The starting design was a 119-residue nanobody (VHH), modelled across helices and a neighbouring strand of a nucleoside triphosphate pyrophosphatase from Alphaproteobacteria.

Target: MQQRLILASQSSARRAMLTAAGVAFDAVSAAVDEDSAKAALLSEGLAARDMADALAEMKAIKVSSGDGQALVLGCDSVVALEDGAMLDKPRDRAEAAVHLRRLSDKRHELVSAAVIAEGGRPVWRVVDRAKMHVRPLSDAFIEQYLDREWPDISGCVGCYRIEGLGAQIFSRIEGSHFTVLGLPLLPVLDYLRVRRVLAS

Starting design: QVQLQESGGGLVQPGGSLRLSCAASGFTFSDYFMYWVRQAPEKGLEWVSTIVARGSFAYYKDSVKGRFTVSRDNAKNTLYLQMNSLKPEDAAQYYCATFLGSGPSQMYRGQGTQVTVSS

This is the structural model for those sequences.
Amino acid sequence: MQQRLILASQSSARRAMLTAAGVAFDAVSAAVDEDSAKAALLSEGLAARDMADALAEMKAIKVSSGDGQALVLGCDSVVALEDGAMLDKPRDRAEAAVHLRRLSDKRHELVSAAVIAEGGRPVWRVVDRAKMHVRPLSDAFIEQYLDREWPDISGCVGCYRIEGLGAQIFSRIEGSHFTVLGLPLLPVLDYLRVRRVLAS
Amino acid sequence: QVQLQESGGGLVQPGGSLRLSCAASGFTFSDYFMYWVRQAPEKGLEWVSTIVARGSFAYYKDSVKGRFTVSRDNAKNTLYLQMNSLKPEDAAQYYCATFLGSGPSQMYRGQGTQVTVSS
């Protein structure tokens, strides 16, 4: 009998990637107080890699503690600016515009972490990053962009999804397309083969 | 060669305290999250706590929150677990653990140290 996989995320991009890769899974909400955890981690000056990794793990462990038989995949993504600041999801359209102006004509990193838990404990992890090069964005572009993408991007760090109009923001992307979409997919698939969830 | 060696276990009465240590070698300790896990007789391995690489943030299984404190000294390559207000259900073999490598990896753990709680 094949072991169940649970995705501890409601992200449409993460669900779409796993579905397209032919992975059977159930998606659930992580039910983690992510805002409190982020505030604590930010006050400690945690690097973006550690932030994404810790949040992914908290989600995986939380869900895994309620289902002792399944593999649980927890995920998190953060946007790290050149000055060391990290962006969170925009609270409203006005904040989304502020975030896009901060990204304009600059480079940032998108960091995505994946942790798999089983029986309430982590059993596997990976963190990957992509370098994102934003072209100069005019105020007119930002307003037209948000007219079409808001509120659908309200759950997206950096206020973009590259599978949509967000592709127009960038002059160059260095790294895995999957990591930008929110999941370091290829390493995850490798581990699922090790666990015999997928055929090797 | 990666080595994790736990120490500090022993016998205590309910309500007592113990401090566990874990000496690490064979990898760059300060780059990795560290974990305490435990195993009671006839039970599977149970997660206890996690501490981030720099030691600035830690989180715990609900049943030990407020009683246990994980810490690390990256200059000494050592992980600690301060266990206060110990209960009979805390009796277990305690292991320190980590996930190694820059890509996908699996858990490495030491041989463990026994904590026994009895009146």

Numbering is sequential along each chain and follows no antibody scheme. The binder's CDR1 and CDR2 lay over the target's helical face, with binder Tyr35 and Tyr59 hydrogen-bonded to target Glu57. Framework Leu45 and Trp47 and CDR3 Phe99 and Pro104 met the target strand around Arg121 to Arg125. However plausible, all structures and binding effects here were computed, not measured.

Trial 1 was p.Thr50Arg/p.Phe57Glu in CDR2, where Thr50 had touched target Glu57 and Phe57 had covered target Ala40 and Leu41. Predicted affinity stood far below the baseline, then the starting design. No reliable pose emerged. Crowding by arginine or loss of the hydrophobic ring could have been responsible.

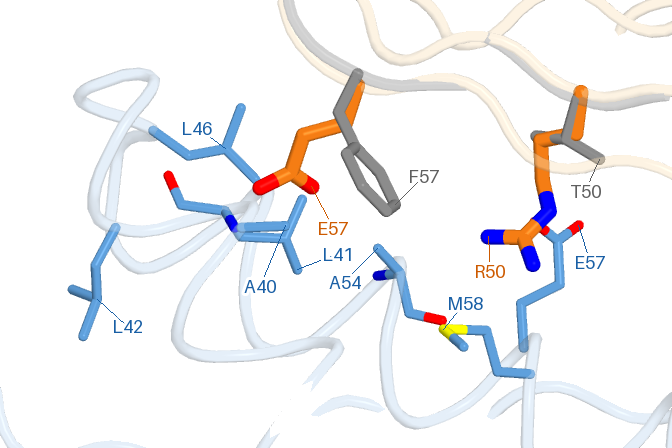
The p.Thr50Arg/p.Phe57Glu variant on the earlier pose, with old side chains gray, new ones orange, and target residues including Ala40, Leu41 and Glu57 blue. Each close-up shows one of several predicted models, with close polar atoms joined by dashes; the discussion ignores those that don't recur across predictions.

Trial 2, p.Val52Ala, shortened a CDR2 side chain resting on target Leu46. With alanine installed, the design was predicted to be a far inferior binder. It could not be placed confidently; perhaps a methyl group was too small to cover the leucine.

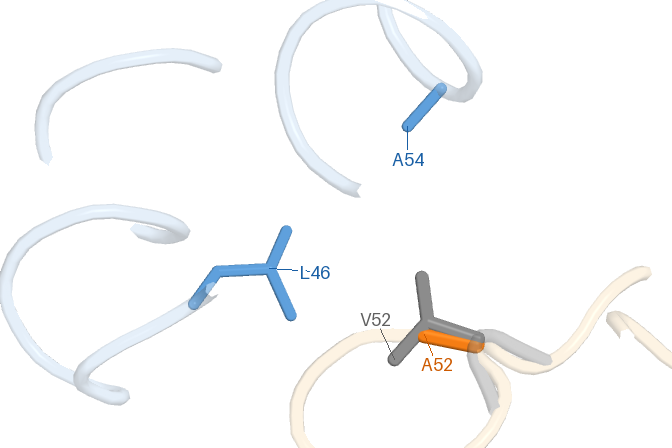
The p.Val52Ala variant on the earlier pose, near target Leu46 and Ala54.

Trial 3, p.Ser56Tyr, replaced a CDR2 serine lying against target Glu44. The edit was computed to be strongly unfavorable for binding. The pose became uncertain, possibly because the ring did not fit this loop arrangement.

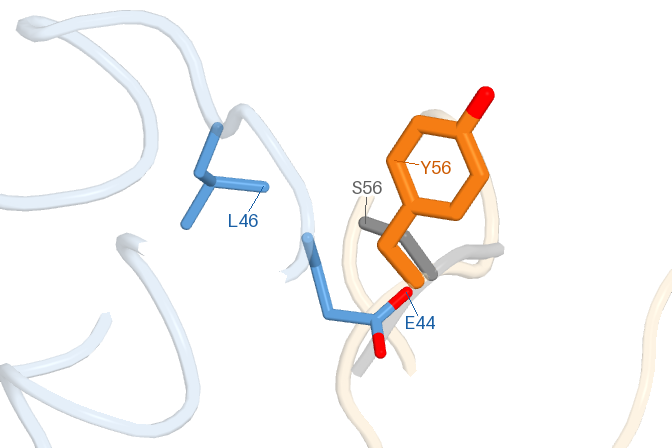
The p.Ser56Tyr variant on the earlier pose, near target Glu44 and Leu46.

Trial 4, p.Gln106Glu, changed a CDR3 glutamine that grazed target Val123 and Tyr191. The variant's modelled affinity was much higher, and it became the baseline. Glu106 settled against target Tyr191. The two side chains are nearly the same shape, so the charge or altered hydrogen-bonding capacity probably favored this closer fit.

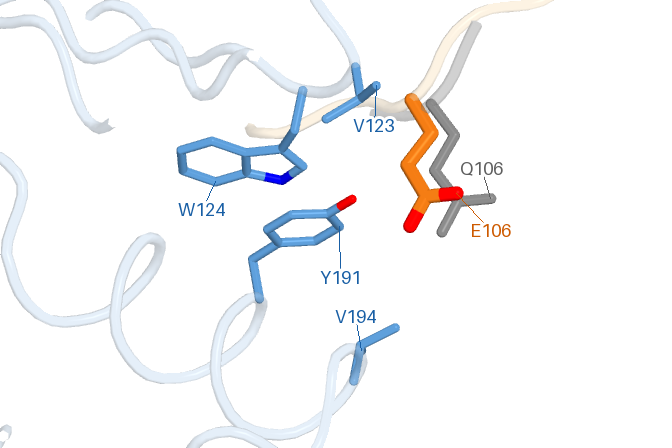
The p.Gln106Glu edit beside target Val123 and Tyr191.

Trial 5 was p.Arg54Leu/p.Pro104Trp. In CDR2, Arg54 had hydrogen-bonded to the backbone of target Gly45; in CDR3, Pro104 had nestled against target Trp124, Val126 and Pro187. For this pair, the prediction was much looser binding. No dependable pose remained, and either the lost hydrogen bond or tryptophan's bulk might explain why.

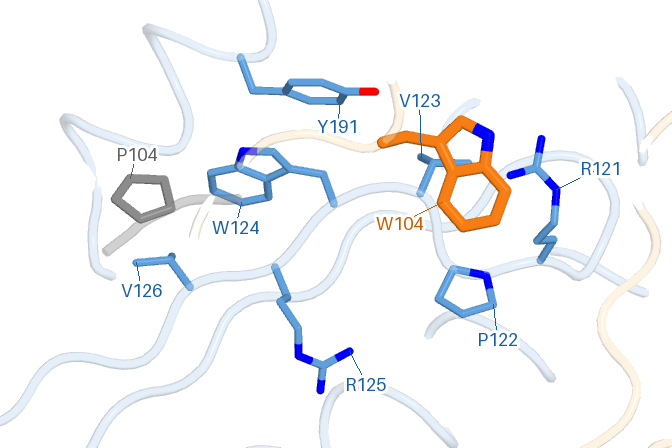
The p.Pro104Trp edit on the earlier pose, near target Trp124 and Val126.

Trial 6 was p.Tyr59Asn/p.Glu106Val. Binder Tyr59 had hydrogen-bonded to target Glu57 and leaned on Met58, while binder Glu106 had met target Tyr191. Placed in the baseline, the edits shifted predicted binding sharply for the worse. Asn59 only brushed target Val32, Met58 and Lys62, and Val106 had no lasting partner. The pose moved, taking binder Phe33 off target Asp50 and Asp53. Either edit may have removed an anchor.

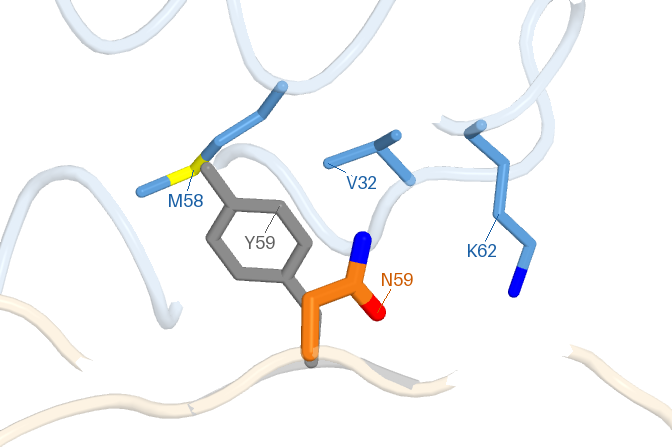
The p.Tyr59Asn edit near target Val32, Met58 and Lys62, with the old binder laid onto the new pose.

Trial 7 was p.Phe33Lys/p.Val52Tyr. In CDR1, Phe33 had lain over target Asp50, Asp53 and Ala54, and binder Val52 had touched target Leu46. Predicted affinity stood about level with the baseline, which was retained. Lys33 formed salt bridges with target Asp53 and Glu57 but approached the target's positive Arg125. Tyr52 spread across target Leu41, Glu44, Leu46 and Ala54. Repulsion and the cost of burying charge may have offset these gains.

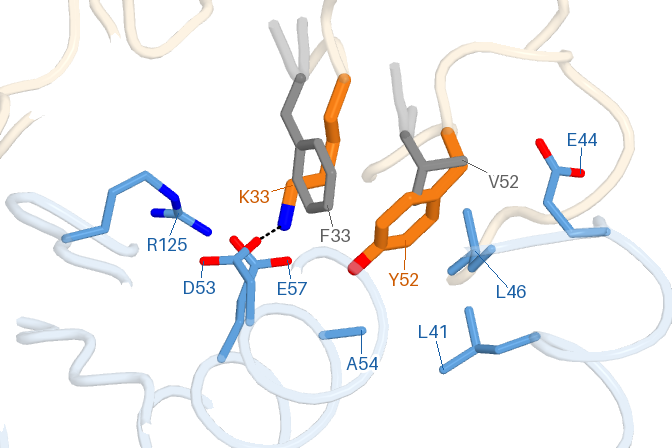
The p.Phe33Lys/p.Val52Tyr edits among target Leu46, Asp53, Glu57 and Arg125.

Trial 8 was p.Asp31Ser/p.Gly55Ser. Asp31 in CDR1 had skimmed target Arg49, and Gly55 in CDR2 had no regular partner. With both serines installed, the design was predicted to be a far superior binder and became the baseline. Ser31 made no stable contact, and Ser55 lightly touched target Glu44 and Leu46. Nearby, binder Ser56 gained a hydrogen bond to target Glu44, and binder Arg54 formed a salt bridge with target Asp50, despite nearing target Arg49. The benefit was probably indirect, through a reseated CDR2, and could not be assigned to either edit.

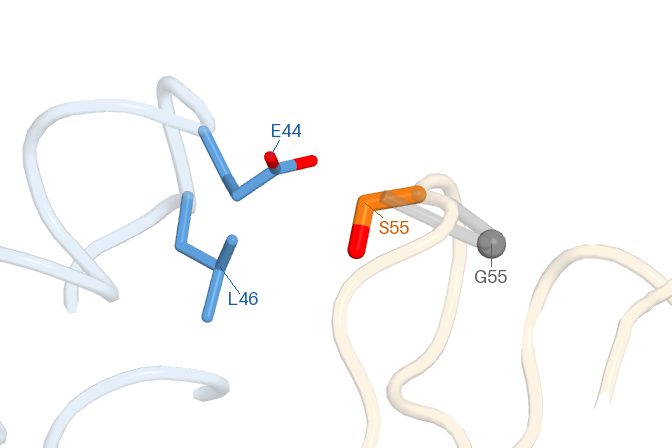
The p.Gly55Ser edit beside target Glu44 and Leu46.

Trial 9 was p.Ser30Arg/p.Met107Leu. Ser30 in CDR1 had lacked a steady partner, and Met107 in CDR3 had grazed target Arg121, Pro122 and Val123. The pair was computed to be roughly neutral for binding and was not kept. Arg30 stayed unengaged and Leu107 brushed target Arg121, suggesting peripheral positions. New contacts from binder Ser55 to target Leu46 and binder Pro104 to target Val194 brought no evident benefit.

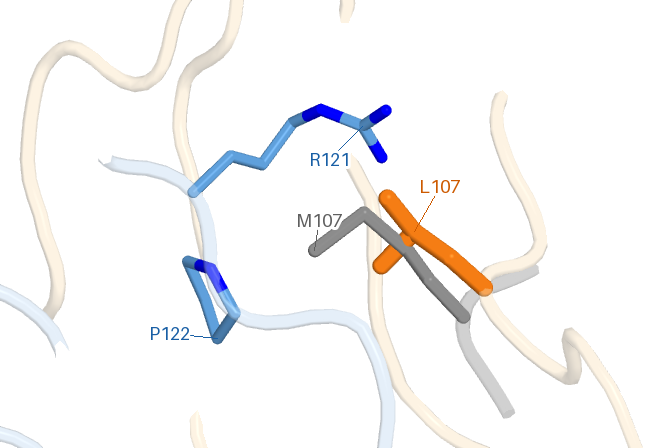
The p.Met107Leu edit beside target Arg121 and Pro122.

Trial 10, p.Val52His, replaced the binder valine on target Leu46. The variant's modelled affinity was much lower than the baseline's. His52 still reached that leucine, but binder Phe57 lost target Glu44 and Met58. Since tyrosine had been tolerated here, albeit alongside Lys33, histidine's polarity seemed a likelier cause than size alone.

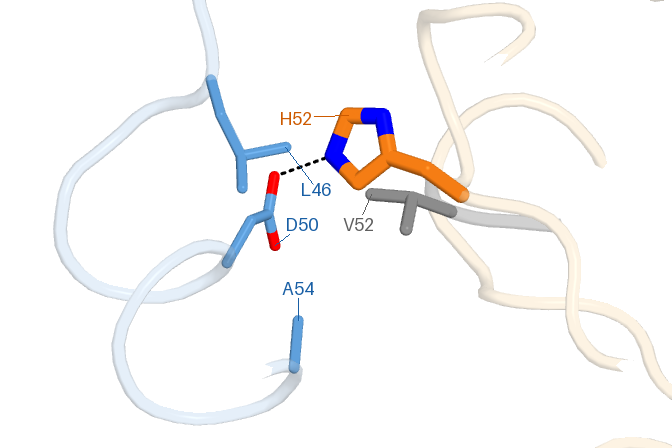
The p.Val52His edit among target Leu46, Asp50 and Ala54.

Trial 11 was p.Gly101Arg/p.Met107Leu in CDR3. Gly101 had held no persistent contact, and Met107 had skimmed target Arg121 to Val123. For this variant, the prediction was looser binding. Neither new residue engaged the target steadily, so the contacts offered little explanation.

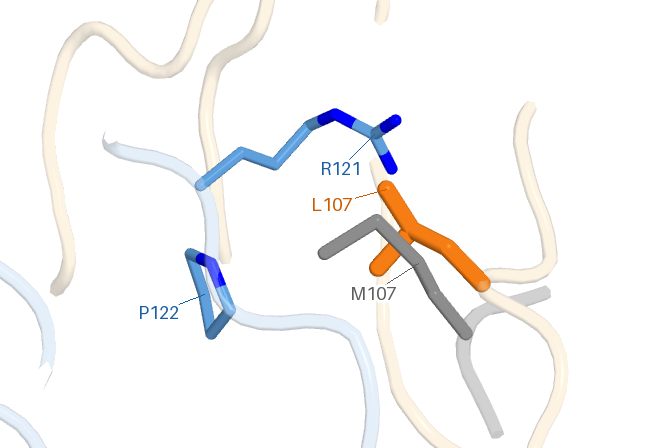
The p.Met107Leu edit, drawn with target Arg121 and Pro122.

Trial 12 was p.Val52Ile/p.Ala53Pro in CDR2, where Val52 had met target Leu46 and Ala53 had grazed target Asp50. Placed in the baseline, the edits left predicted binding about where it was, and were set aside. Ile52 reached target Leu41 as well as Leu46, and Pro53 brushed target Leu46 and Asp50. The hydrogen bond to target Glu44 passed from binder Ser56 to Ser55, suggesting an even exchange.

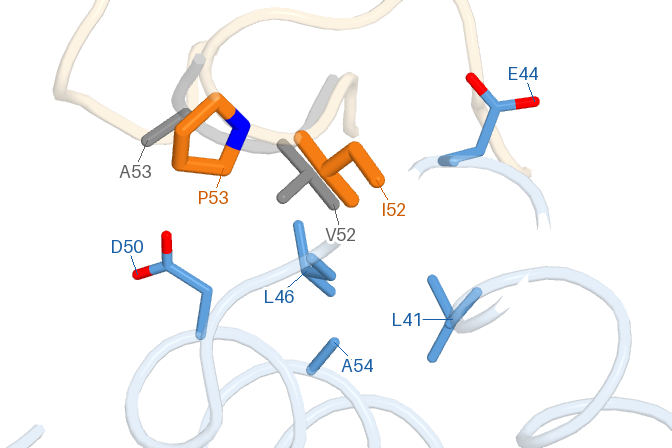
The p.Val52Ile/p.Ala53Pro edits near target Leu41, Leu46 and Asp50.

Trial 13 applied p.Ser56Tyr to the current baseline, in which Ser56 hydrogen-bonded to target Glu44. Predicted affinity stood roughly level, and the baseline stayed. Tyr56 had no consistent contact, so that bond appeared dispensable. The contrast with trial 3 suggested that the intervening edits let the ring sit clear of the target.

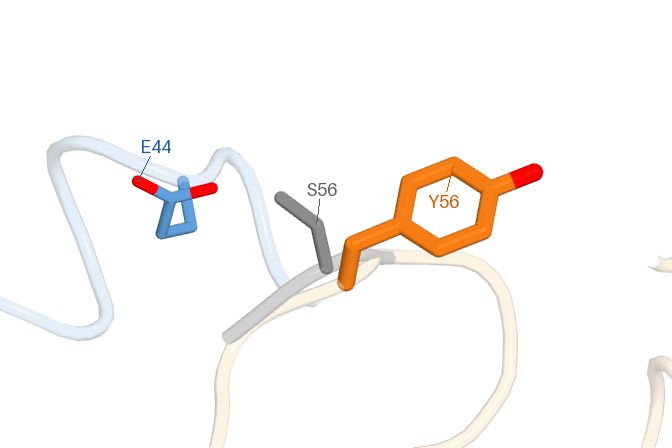
The p.Ser56Tyr edit, drawn with target Glu44.

Trial 14 was p.Met107Leu alone, at the binder methionine bordering target Arg121 to Val123. With leucine installed, the design was predicted to be a roughly equivalent binder and was not carried forward. Leu107 grazed target Arg121, which gained a hydrogen bond with the backbone of binder Leu45. This implicated p.Gly101Arg in trial 11, perhaps because CDR3 needed glycine's flexibility.

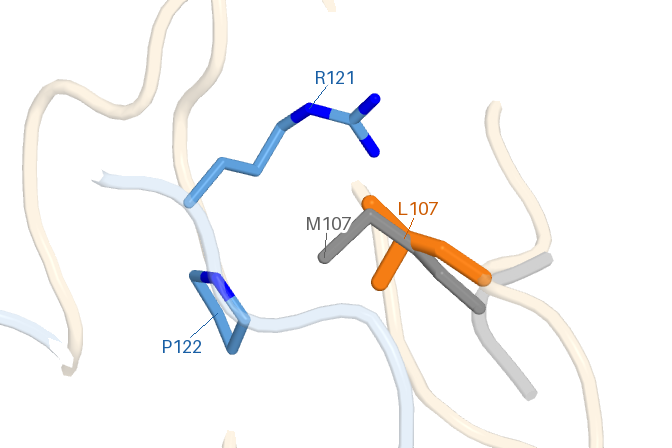
The p.Met107Leu edit near target Arg121 and Pro122.

Trial 15 was p.Tyr35Leu/p.Pro104His. In CDR1, Tyr35 had hydrogen-bonded to target Glu57 and Arg125 and touched Pro122; binder Pro104 had rested on target Trp124, Val126 and Pro187. The pair was computed to be highly unfavorable for binding. No trustworthy pose was found. Leucine lacks the bridging hydroxyl, and histidine may have suited the nonpolar patch poorly.

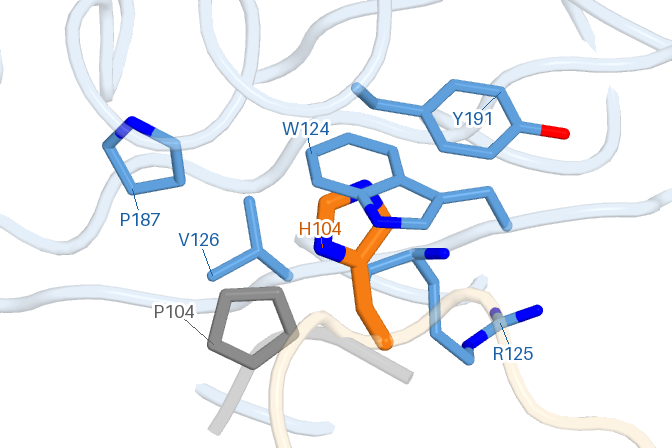
The p.Pro104His edit on the earlier pose, near target Trp124, Val126 and Pro187.

Trial 16 was p.Ser55Phe/p.Ser105Tyr. Binder Ser55 had brushed target Glu44 and Leu46, and Ser105 in CDR3 had shared a backbone hydrogen bond with target Arg125. Modelled affinity was much lower than the baseline's. Phe55 pressed against target Glu44 and Leu46, while Tyr105 covered target Val123 to Arg125 and moved its backbone bond to Val123. In the shifted pose, binder Tyr35 lost its bond to target Arg125, and binder Phe33 left target Asp50 and Asp53. The added bulk probably displaced these established contacts.

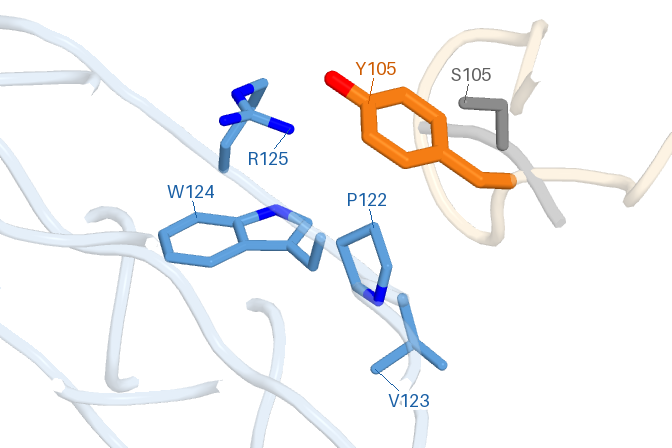
The p.Ser105Tyr edit along target Pro122 to Arg125, with the old binder laid onto the new pose.

The best design overall was that of trial 8, carrying p.Asp31Ser/p.Gly55Ser/p.Gln106Glu and predicted to bind far better than the start.

Final design: QVQLQESGGGLVQPGGSLRLSCAASGFTFSSYFMYWVRQAPEKGLEWVSTIVARSSFAYYKDSVKGRFTVSRDNAKNTLYLQMNSLKPEDAAQYYCATFLGSGPSEMYRGQGTQVTVSS

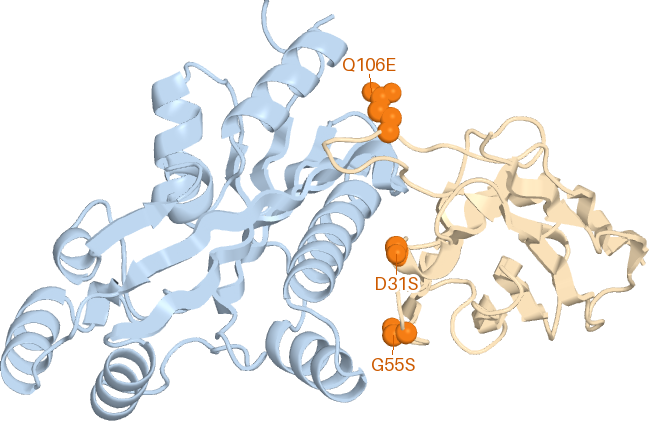
The whole final complex, with the target pale blue, the binder pale orange and side chains differing from the start as orange spheres.

The predictions favored a binder spanning both helices and strand. On the helical face, binder Tyr35, Thr50 and Tyr59 hydrogen-bonded to target Glu57, binder Arg54 paired with target Asp50, and hydrophobic Val52 and Phe57 covered target Leu46 and Leu41. Along the strand and beside it, the favored binder residues were a compact Pro104, a small Ser105 bonded through its backbone to target Arg125, and Glu106 against target Tyr191. Most of these positions were edited only in pairs, so their individual roles remained inferences, and binder Leu45, Trp47 and Phe99 supplied untested packing.

In the binder, the predictions also favored serines at 31 and 55 together, and probably glycine at 101. They argued against alanine or histidine at 52, charges at 50 and 57 together, and edit pairs that removed either tyrosine bonded to target Glu57 or put an aromatic ring at 104 or 105.